# Single replacements in a nanobody against a Bacteroidia ribosomal subunit interface protein

The binder covers a surface near the N terminus of a ribosomal subunit interface protein from Bacteroidia: a β-strand, the loop after it and one face of the following helix. All structures and binding outcomes described here are computed, and none comes from an assay.

Target sequence: MEIRVQSVKFNADQKLLDFIDKKVNKLSRFFDDVIRTEVILSLLPDVDNKNVKIKVMIPGNDLVVEKNASTFEDAVVDCVAVLKDQLVRTKEKRGDVRKKMPVDELIG

Starting nanobody: DVQLVESGGGLVQPGGSLRLSCAASGFTFSRYAMGWFRQAPGKEREFIGAILPTGRTTYYAVSEKGRFTISRDNSKNTLYLQMNSLRPEDTAVYYCAASDDGSLGGEQPGEYLYWGQGTLVTVSS

Predicted structure:
Amino acid sequence: MEIRVQSVKFNADQKLLDFIDKKVNKLSRFFDDVIRTEVILSLLPDVDNKNVKIKVMIPGNDLVVEKNASTFEDAVVDCVAVLKDQLVRTKEKRGDVRKKMPVDELIG
Amino acid sequence: DVQLVESGGGLVQPGGSLRLSCAASGFTFSRYAMGWFRQAPGKEREFIGAILPTGRTTYYAVSEKGRFTISRDNSKNTLYLQMNSLRPEDTAVYYCAASDDGSLGGEQPGEYLYWGQGTLVTVSS
């Protein structure tokens, strides 16, 4: 799964980028045809000011989740949890149609 | 002997596209994060973005607006920079770089151990 990261007005360190890579890539376990995932990291002026917005691009639509936390890592975990549930629901809706078809070439 | 060699630079019209390549040798390419930098005349070297060793995760400078895409092919020891919607202000010498010992060097040039000689990109009508 391709993951594109940007930070707004700060430099993300290596440990955070490695965490994002490993944690976000697990979403590919729940949906086969992810086109790209985009991760935007921001700092807000409040307590719990680490903002993470994750956009998962799949055929037919985009899934977008935005969370705040005291660390970027916690916000990423929160985003991934919501996206996992959304991807599983999307796959189940599409899988009911696919179970009625001979679809050996379902893979993207 | 470590070597990074950029290619694919040249003259292009505004709005055009180019793909730069960086051929790597003399080290285990797949273990290193790679970066792209550029330097316009009279300016300091500017970070464009980096790519982690597996190639699935990229990180781009804040100023990047989605026109550039970094990729790598670890089976060919090659790093790529796809540049679209080119503008005259993209005119620069473009450099590839390998991080220090498999770490992501971030945005600072001094955190990259190996450098190519650069390839000139000129965007002009």
């Amino acid at each position: 799964m391709e993951i594109r990261v940007q930070s707004v007005k700060f430099n993300a360190d290596q440990k955070l980028l490695d965490f994002i890579d490993k944690k976000v890539n697990k979403l590919s376990r729940f949906f086969d045809d992810v086109i790209r995932t985009e991760v935007i990291l921001s700092l807000l002026p409040d307590v719990d000011n680490k903002n993470v917005k994750i956009k998962v691009m799949i055929p037919g639509n985009d899934l977008v989740v935005e969370k705040n936390a005291s660390t970027f890592e916690d916000a990423v975990v929160d985003c991934v949890a919501v996206l996992k549930d959304q991807l599983v629901r999307t796959k189940e809706k599409r899988g009911d149609v696919r179970k009625k078809m001979p679809v050996d070439e379902l893979i993207g | 002997d470590v070597q990074l060699v950029e290619s694919g630079g040249g003259l292009v019209q505004p709005g055009g596209s180019l793909r730069l390549s960086c051929a790597a040798s003399g080290f285990t390419f797949s273990r290193y994060a790679m970066g792209w930098f550029r330097q316009a005349p009279g300016k300091e070297r500017e970070f464009i973005g980096a790519i982690l060793p597996t190639g699935r995760t990229t990180y781009y400078a804040v100023s990047e607006k989605g026109r550039f895409t970094i990729s790598r092919d670890n089976s060919k020891n090659t790093l790529y920079l796809q540049m679209n919607s080119l503008r005259p202000e993209d005119t620069a010498v473009y450099y590839c770089a390998a991080s220090d010992d498999g770490s992501l060097g971030g945005e600072q040039p001094g955190e990259y151990l190996y450098w190519g000689q650069g390839t000139l990109v000129t965007v002009s009508s």

Numbering is sequential along each chain and follows no antibody scheme. Binder R56, T58 and Y60 pair through their backbones with target strand residues I3 and V5, while CDR2 side chains meet the target helix at L17, D21 and N25. Each round compares one binder replacement with the baseline, the best design up to that point.

## Round 1: Y59->W

Y59 in CDR2 lies against target V5, Q6, A12 and L17 and hydrogen-bonds to S7 and the A12 backbone. With Y59->W introduced, predicted affinity falls, and the starting design is kept. The variant cannot be placed reliably on the target, perhaps because the indole is too large for the space between strand, loop and helix.

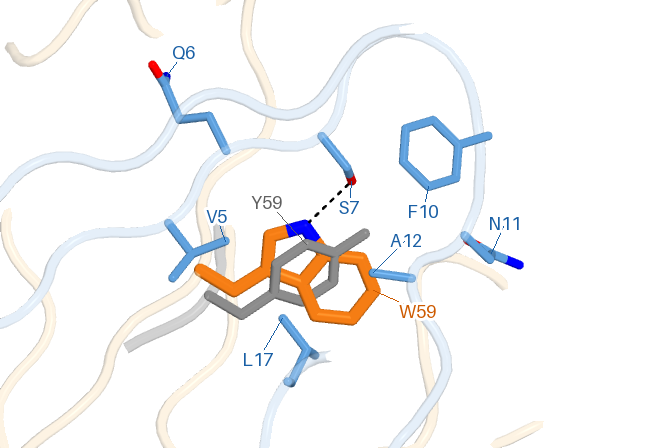
Y59->W beside target V5, Q6, S7, A12 and L17, with the old side chain gray, the new one orange and target residues blue. These views use one predicted model apiece and draw its polar contacts as dashes; some don't hold up in repeat predictions, and the text doesn't count them.

## Round 2: G106->P

G106 in CDR3 has no persistent contact with the target. The expectation is that G106->P strengthens binding, and it enters the baseline. Proline rests on target D13 and L17. Elsewhere, binder T54 gains a hydrogen bond to target D21, and binder L104 loses contact with target Q14. The ring probably helps by covering nonpolar surface and stiffening the loop.

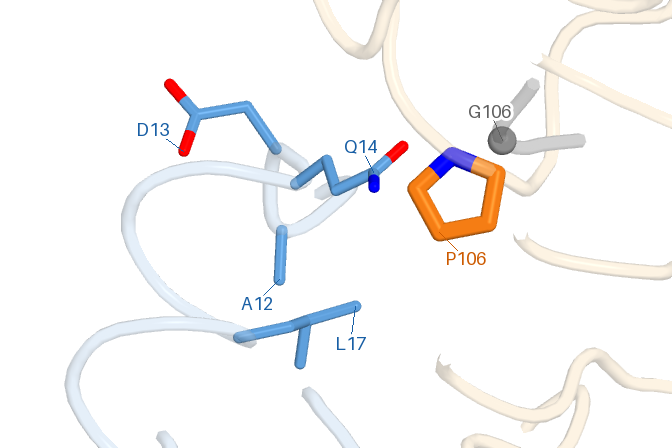
G106->P beside target A12, D13, Q14 and L17.

## Round 3: G102->H

G102 in CDR3 only grazes target D13 and Q14. G102->H is a large predicted loss for binding. No dependable complex emerges. The loop may need glycine's backbone freedom, or may pass too near the helix to admit a ring.

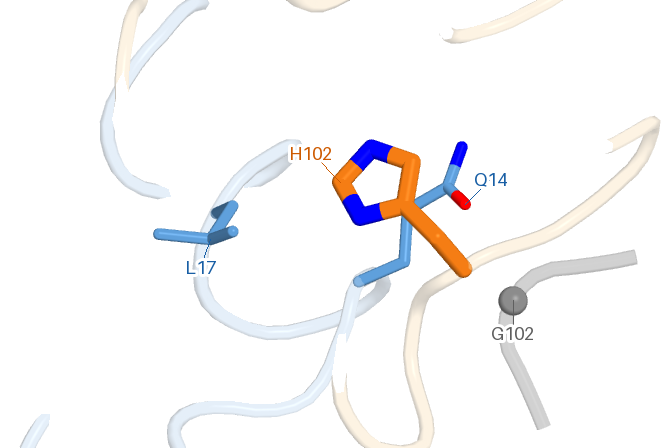
G102->H superimposed on the baseline pose, with target Q14 and L17.

## Round 4: Y59->F

Binder Y59 contacts target V5, Q6, S7, A12 and L17, with hydrogen bonds to S7 and the A12 backbone. The modelled interface after Y59->F is about as stable as before, so tyrosine stays.

Phenylalanine keeps the packing without either hydrogen bond. Binder L52 gains contact with target Q14, the backbones of binder G102 and L104 hydrogen-bond to target Q14 and N11 respectively, and binder E107 leaves target N11. Taken with the tryptophan result, this suggests that ring fit matters more than the hydroxyl, although the new contacts may compensate for its loss.

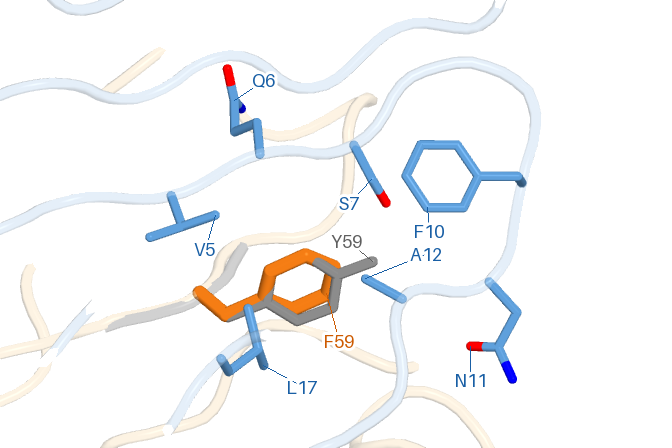
Y59->F beside target V5, Q6, S7, A12 and L17.

## Round 5: R56->F

R56 in CDR2 pairs with the backbone of target I3, forms a salt bridge with D21 and leans on N25. The R56->F variant is predicted to bind far less strongly than the baseline. Its placement is uncertain, but an aromatic ring seems a poor partner for these polar helix residues.

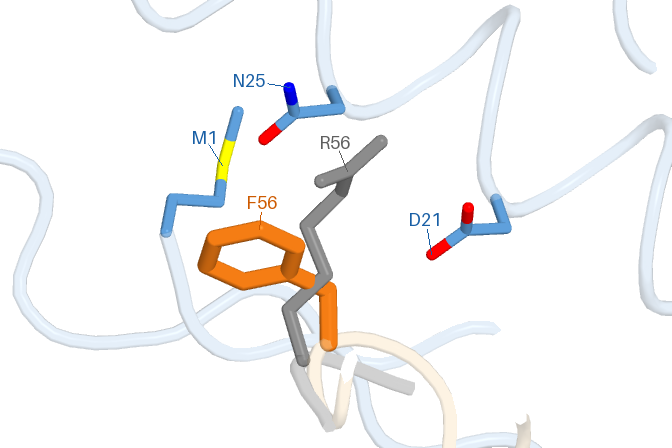
R56->F superimposed on the baseline pose, with target M1, D21 and N25.

## Round 6: T57->K

T57 in CDR2 sits against target I3 and D21 and hydrogen-bonds to the latter. With T57->K introduced, computed affinity falls sharply. No clear binding geometry results. Although lysine could in principle pair with aspartate, it is probably too long for this gap between strand and helix.

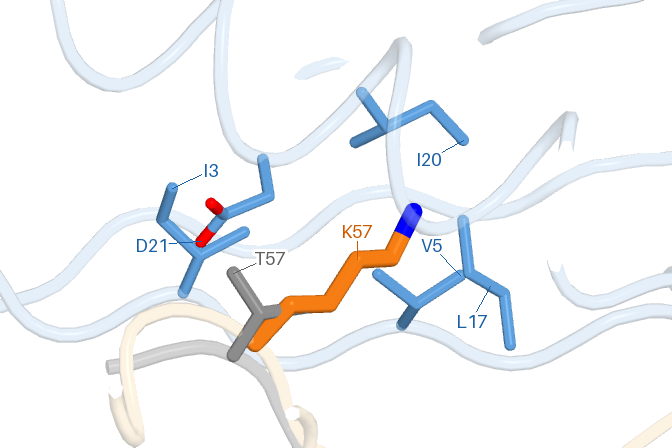
T57->K superimposed on the baseline pose, with target I3, V5, L17, I20 and D21.

## Round 7: L52->G

L52 in CDR2 covers target L17 and D21 on the helix. L52->G is expected to weaken binding greatly. The variant finds no convincing position, plausibly because removing the side chain strips nonpolar cover from target L17.

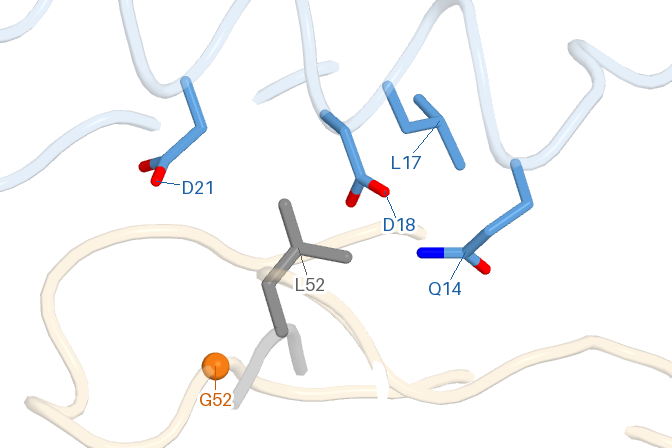
L52->G beside target Q14, L17, D18 and D21.

## Round 8: T57->W

Binder T57 touches target I3 and offers its hydroxyl to target D21. T57->W is a large loss for modelled binding. The new contacts cannot be assigned, but so bulky a ring would likely push the paired strands apart.

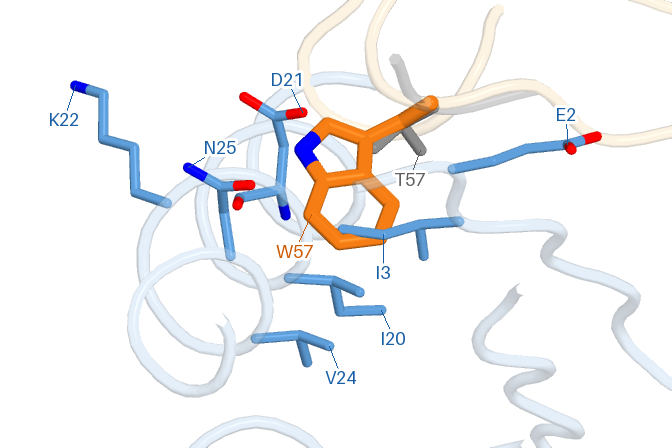
T57->W superimposed on the baseline pose, with target I3, I20, D21, V24 and N25.

## Round 9: R56->H

Binder R56 reaches target D21 and N25 with a flexible, charged side chain. After R56->H, the interface is predicted to be much less stable. The bound arrangement is unresolved. Histidine is polar, yet its rigid, mostly uncharged ring may fit as poorly as that of phenylalanine.

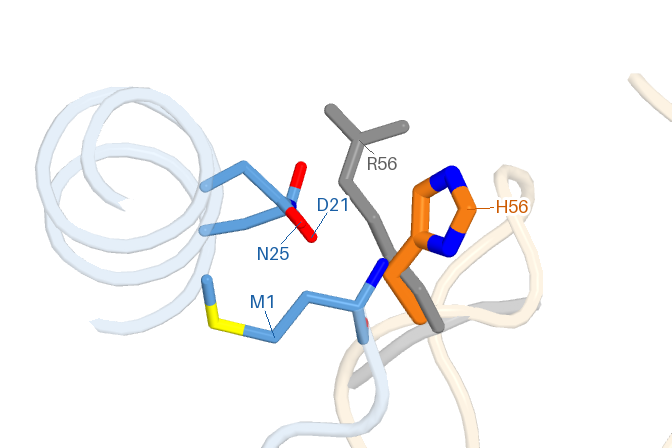
R56->H beside target M1, D21 and N25.

## Round 10: L52->Y

Binder L52 lays a branched aliphatic group on target L17 and D21. In the prediction, the L52->Y variant binds far more weakly than the baseline. It has no well-defined orientation on the target. Since glycine also fares badly, the site appears to need nonpolar bulk of moderate size.

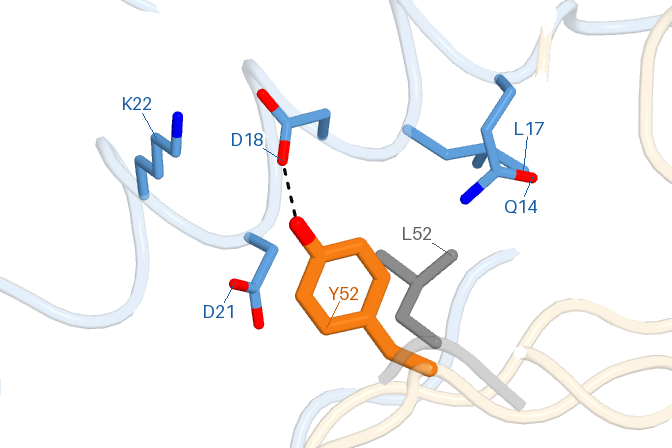
L52->Y beside target Q14, L17, D18, D21 and K22.

## Round 11: T57->M

Binder T57 bridges target I3 on the strand and D21 on the helix. With T57->M introduced, predicted affinity drops steeply. The complex is too uncertain to interpret. Lysine, tryptophan and methionine are all larger than threonine and all lack its hydroxyl, so crowding, the lost hydrogen bond or both could be responsible.

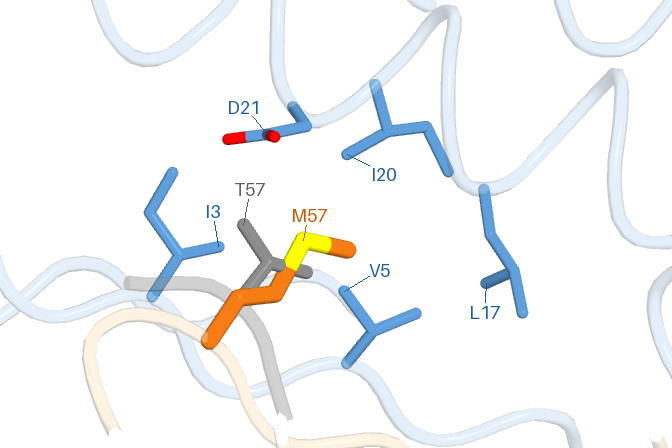
T57->M beside target I3, V5, L17, I20 and D21.

## Round 12: R56->L

The side chain of binder R56 meets two polar target residues, D21 and N25. The expectation is that R56->L weakens binding severely. No trustworthy placement is obtained. Leucine has no ring, so its inability to hydrogen-bond with this surface may be part of the problem.

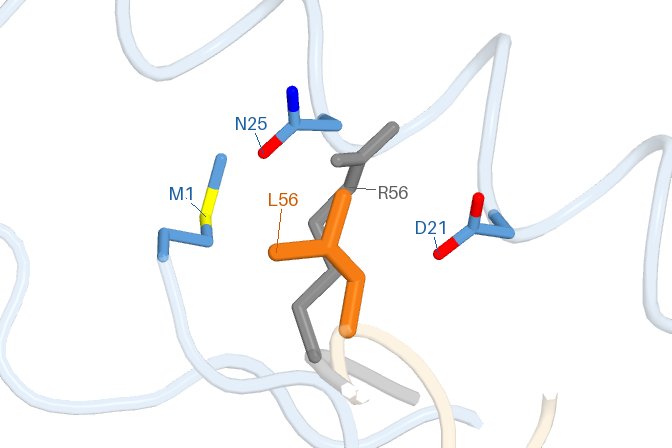
R56->L superimposed on the baseline pose, with target M1, D21 and N25.

## Round 13: T58->A

T58 in CDR2 forms backbone hydrogen bonds with target I3 and V5. T58->A is a large predicted gain for binding and joins G106->P in the baseline. Alanine makes the same bonds, so the contacts do not explain the gain. One possibility is that a smaller side chain lets the strands settle together more easily.

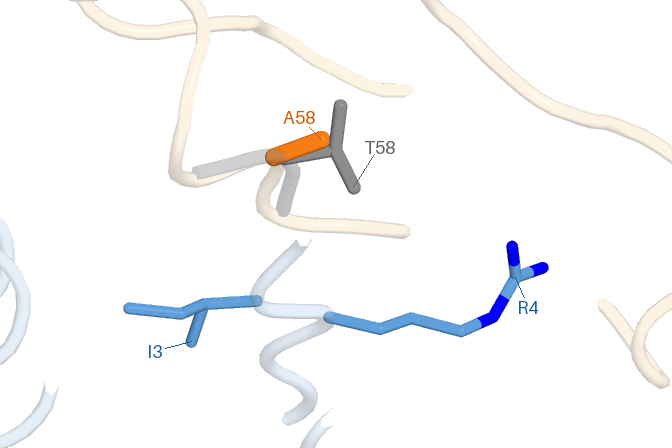
T58->A beside target I3 and R4.

## Round 14: R56->N

In the new baseline, binder R56 retains its backbone bond to target I3, its salt bridge with D21 and its contact with N25. The modelled interface after R56->N is about as stable as before, and arginine is kept.

Asparagine preserves the contacts with target I3 and N25 but loses the salt bridge, which therefore seems dispensable here. A small polar amide may suit this surface better than phenylalanine, histidine or leucine. Those replacements precede T58->A, however, so the improved baseline may simply be more tolerant.

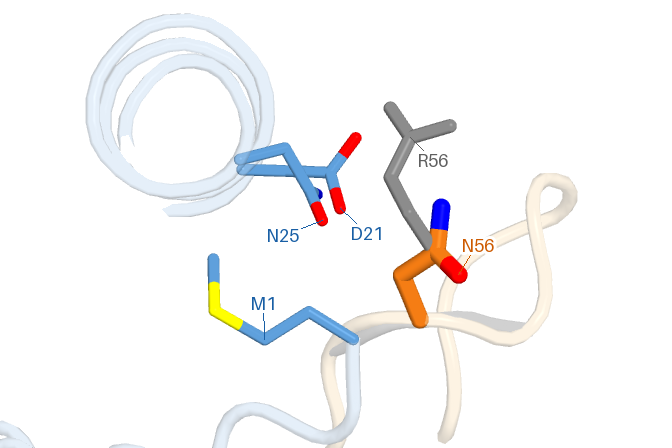
R56->N beside target M1, D21 and N25.

## Round 15: T54->L

T54 in CDR2 touches target D21 and hydrogen-bonds to it. The T54->L variant is computed to bind much less strongly than the baseline. Leucine only brushes target D21, while binder R56 gains packing against that residue. The likely cost is the exchange of a hydrogen-bond donor for a hydrocarbon beside a carboxylate.

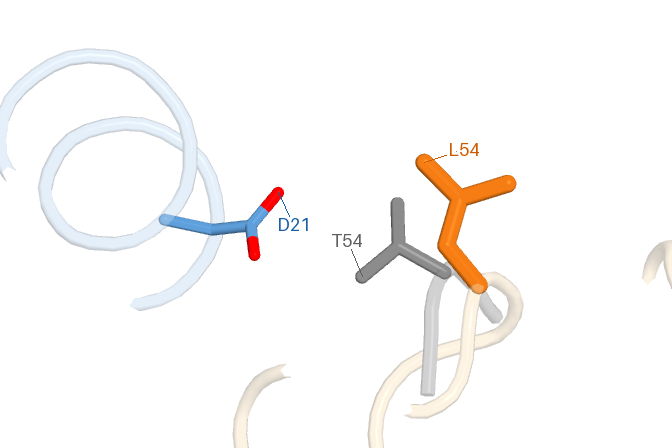
T54->L beside target D21.

## Round 16: L113->A

L113 in CDR3 makes no lasting contact with the target. With L113->A introduced, predicted affinity rises, and the replacement is carried forward. Alanine makes no lasting contact either, so the interface offers no explanation. An indirect effect on CDR3 conformation is possible.

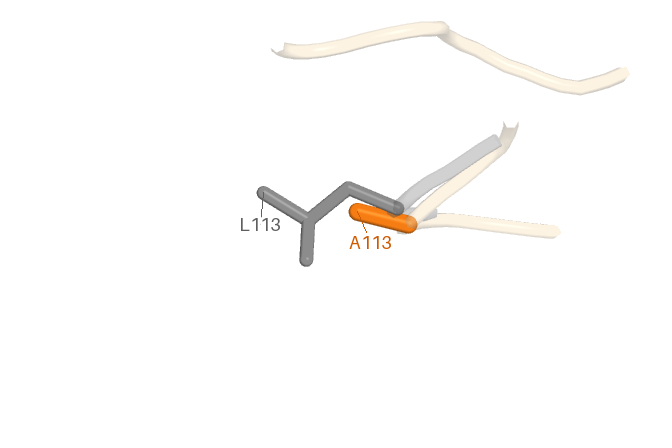
L113->A, with no target residue near enough to be drawn.

## Round 17: T54->S

Binder T54 donates a hydrogen bond to target D21. T54->S is expected to leave binding essentially unchanged, and threonine stays. Serine keeps the bond, which suggests, together with the leucine result, that the hydroxyl matters and the methyl group adds little.

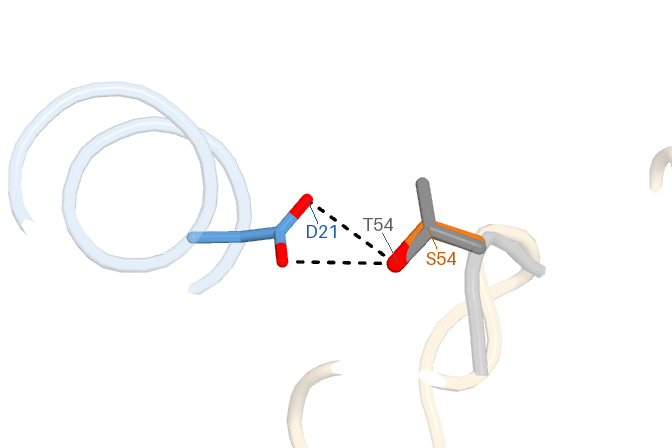
T54->S beside target D21.

## The resulting design

The best design overall is G106->P/T58->A/L113->A. It is predicted to bind far more strongly than the starting nanobody, and its interface is modelled with confidence.

Final sequence: DVQLVESGGGLVQPGGSLRLSCAASGFTFSRYAMGWFRQAPGKEREFIGAILPTGRTAYYAVSEKGRFTISRDNSKNTLYLQMNSLRPEDTAVYYCAASDDGSLGPEQPGEYAYWGQGTLVTVSS

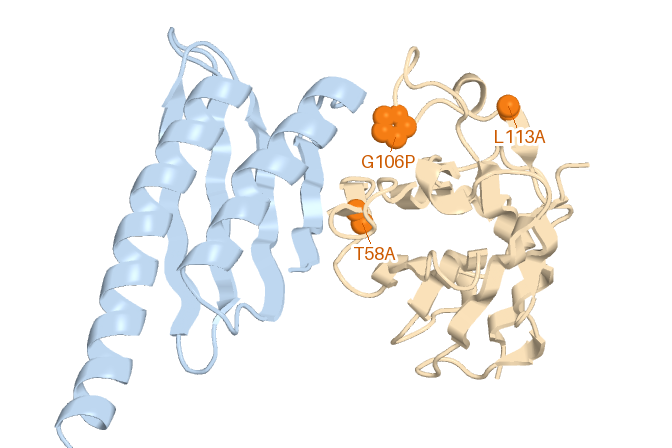
The whole final complex, with the target pale blue, the binder pale orange and the side chains that differ from the start as orange spheres.

## What this target wants from a binder

The predictions favor a binder that pairs with target I3 and V5 through the backbones of positions 56, 58 and 60, with alanine preferred to threonine at 58. In the final model, binder framework residues extend this contact along target R4, Q6 and V8, including a salt bridge from binder E64 to target R4, although no replacement tests them.

Around target D21, the favored binder side chains are small hydroxyl donors: threonine or serine at 54 and threonine at 57. Position 56 takes arginine or, at least alongside A58, asparagine. Target L17 is best covered by leucine at binder position 52, tyrosine or phenylalanine at 59 and proline at 106. Elsewhere in CDR3, glycine is favored at 102 and alanine at 113.

The predictions disfavor long or bulky side chains at binder position 57, leucine at 54, glycine or tyrosine at 52, tryptophan at 59, histidine at 102, and phenylalanine, histidine or leucine at 56.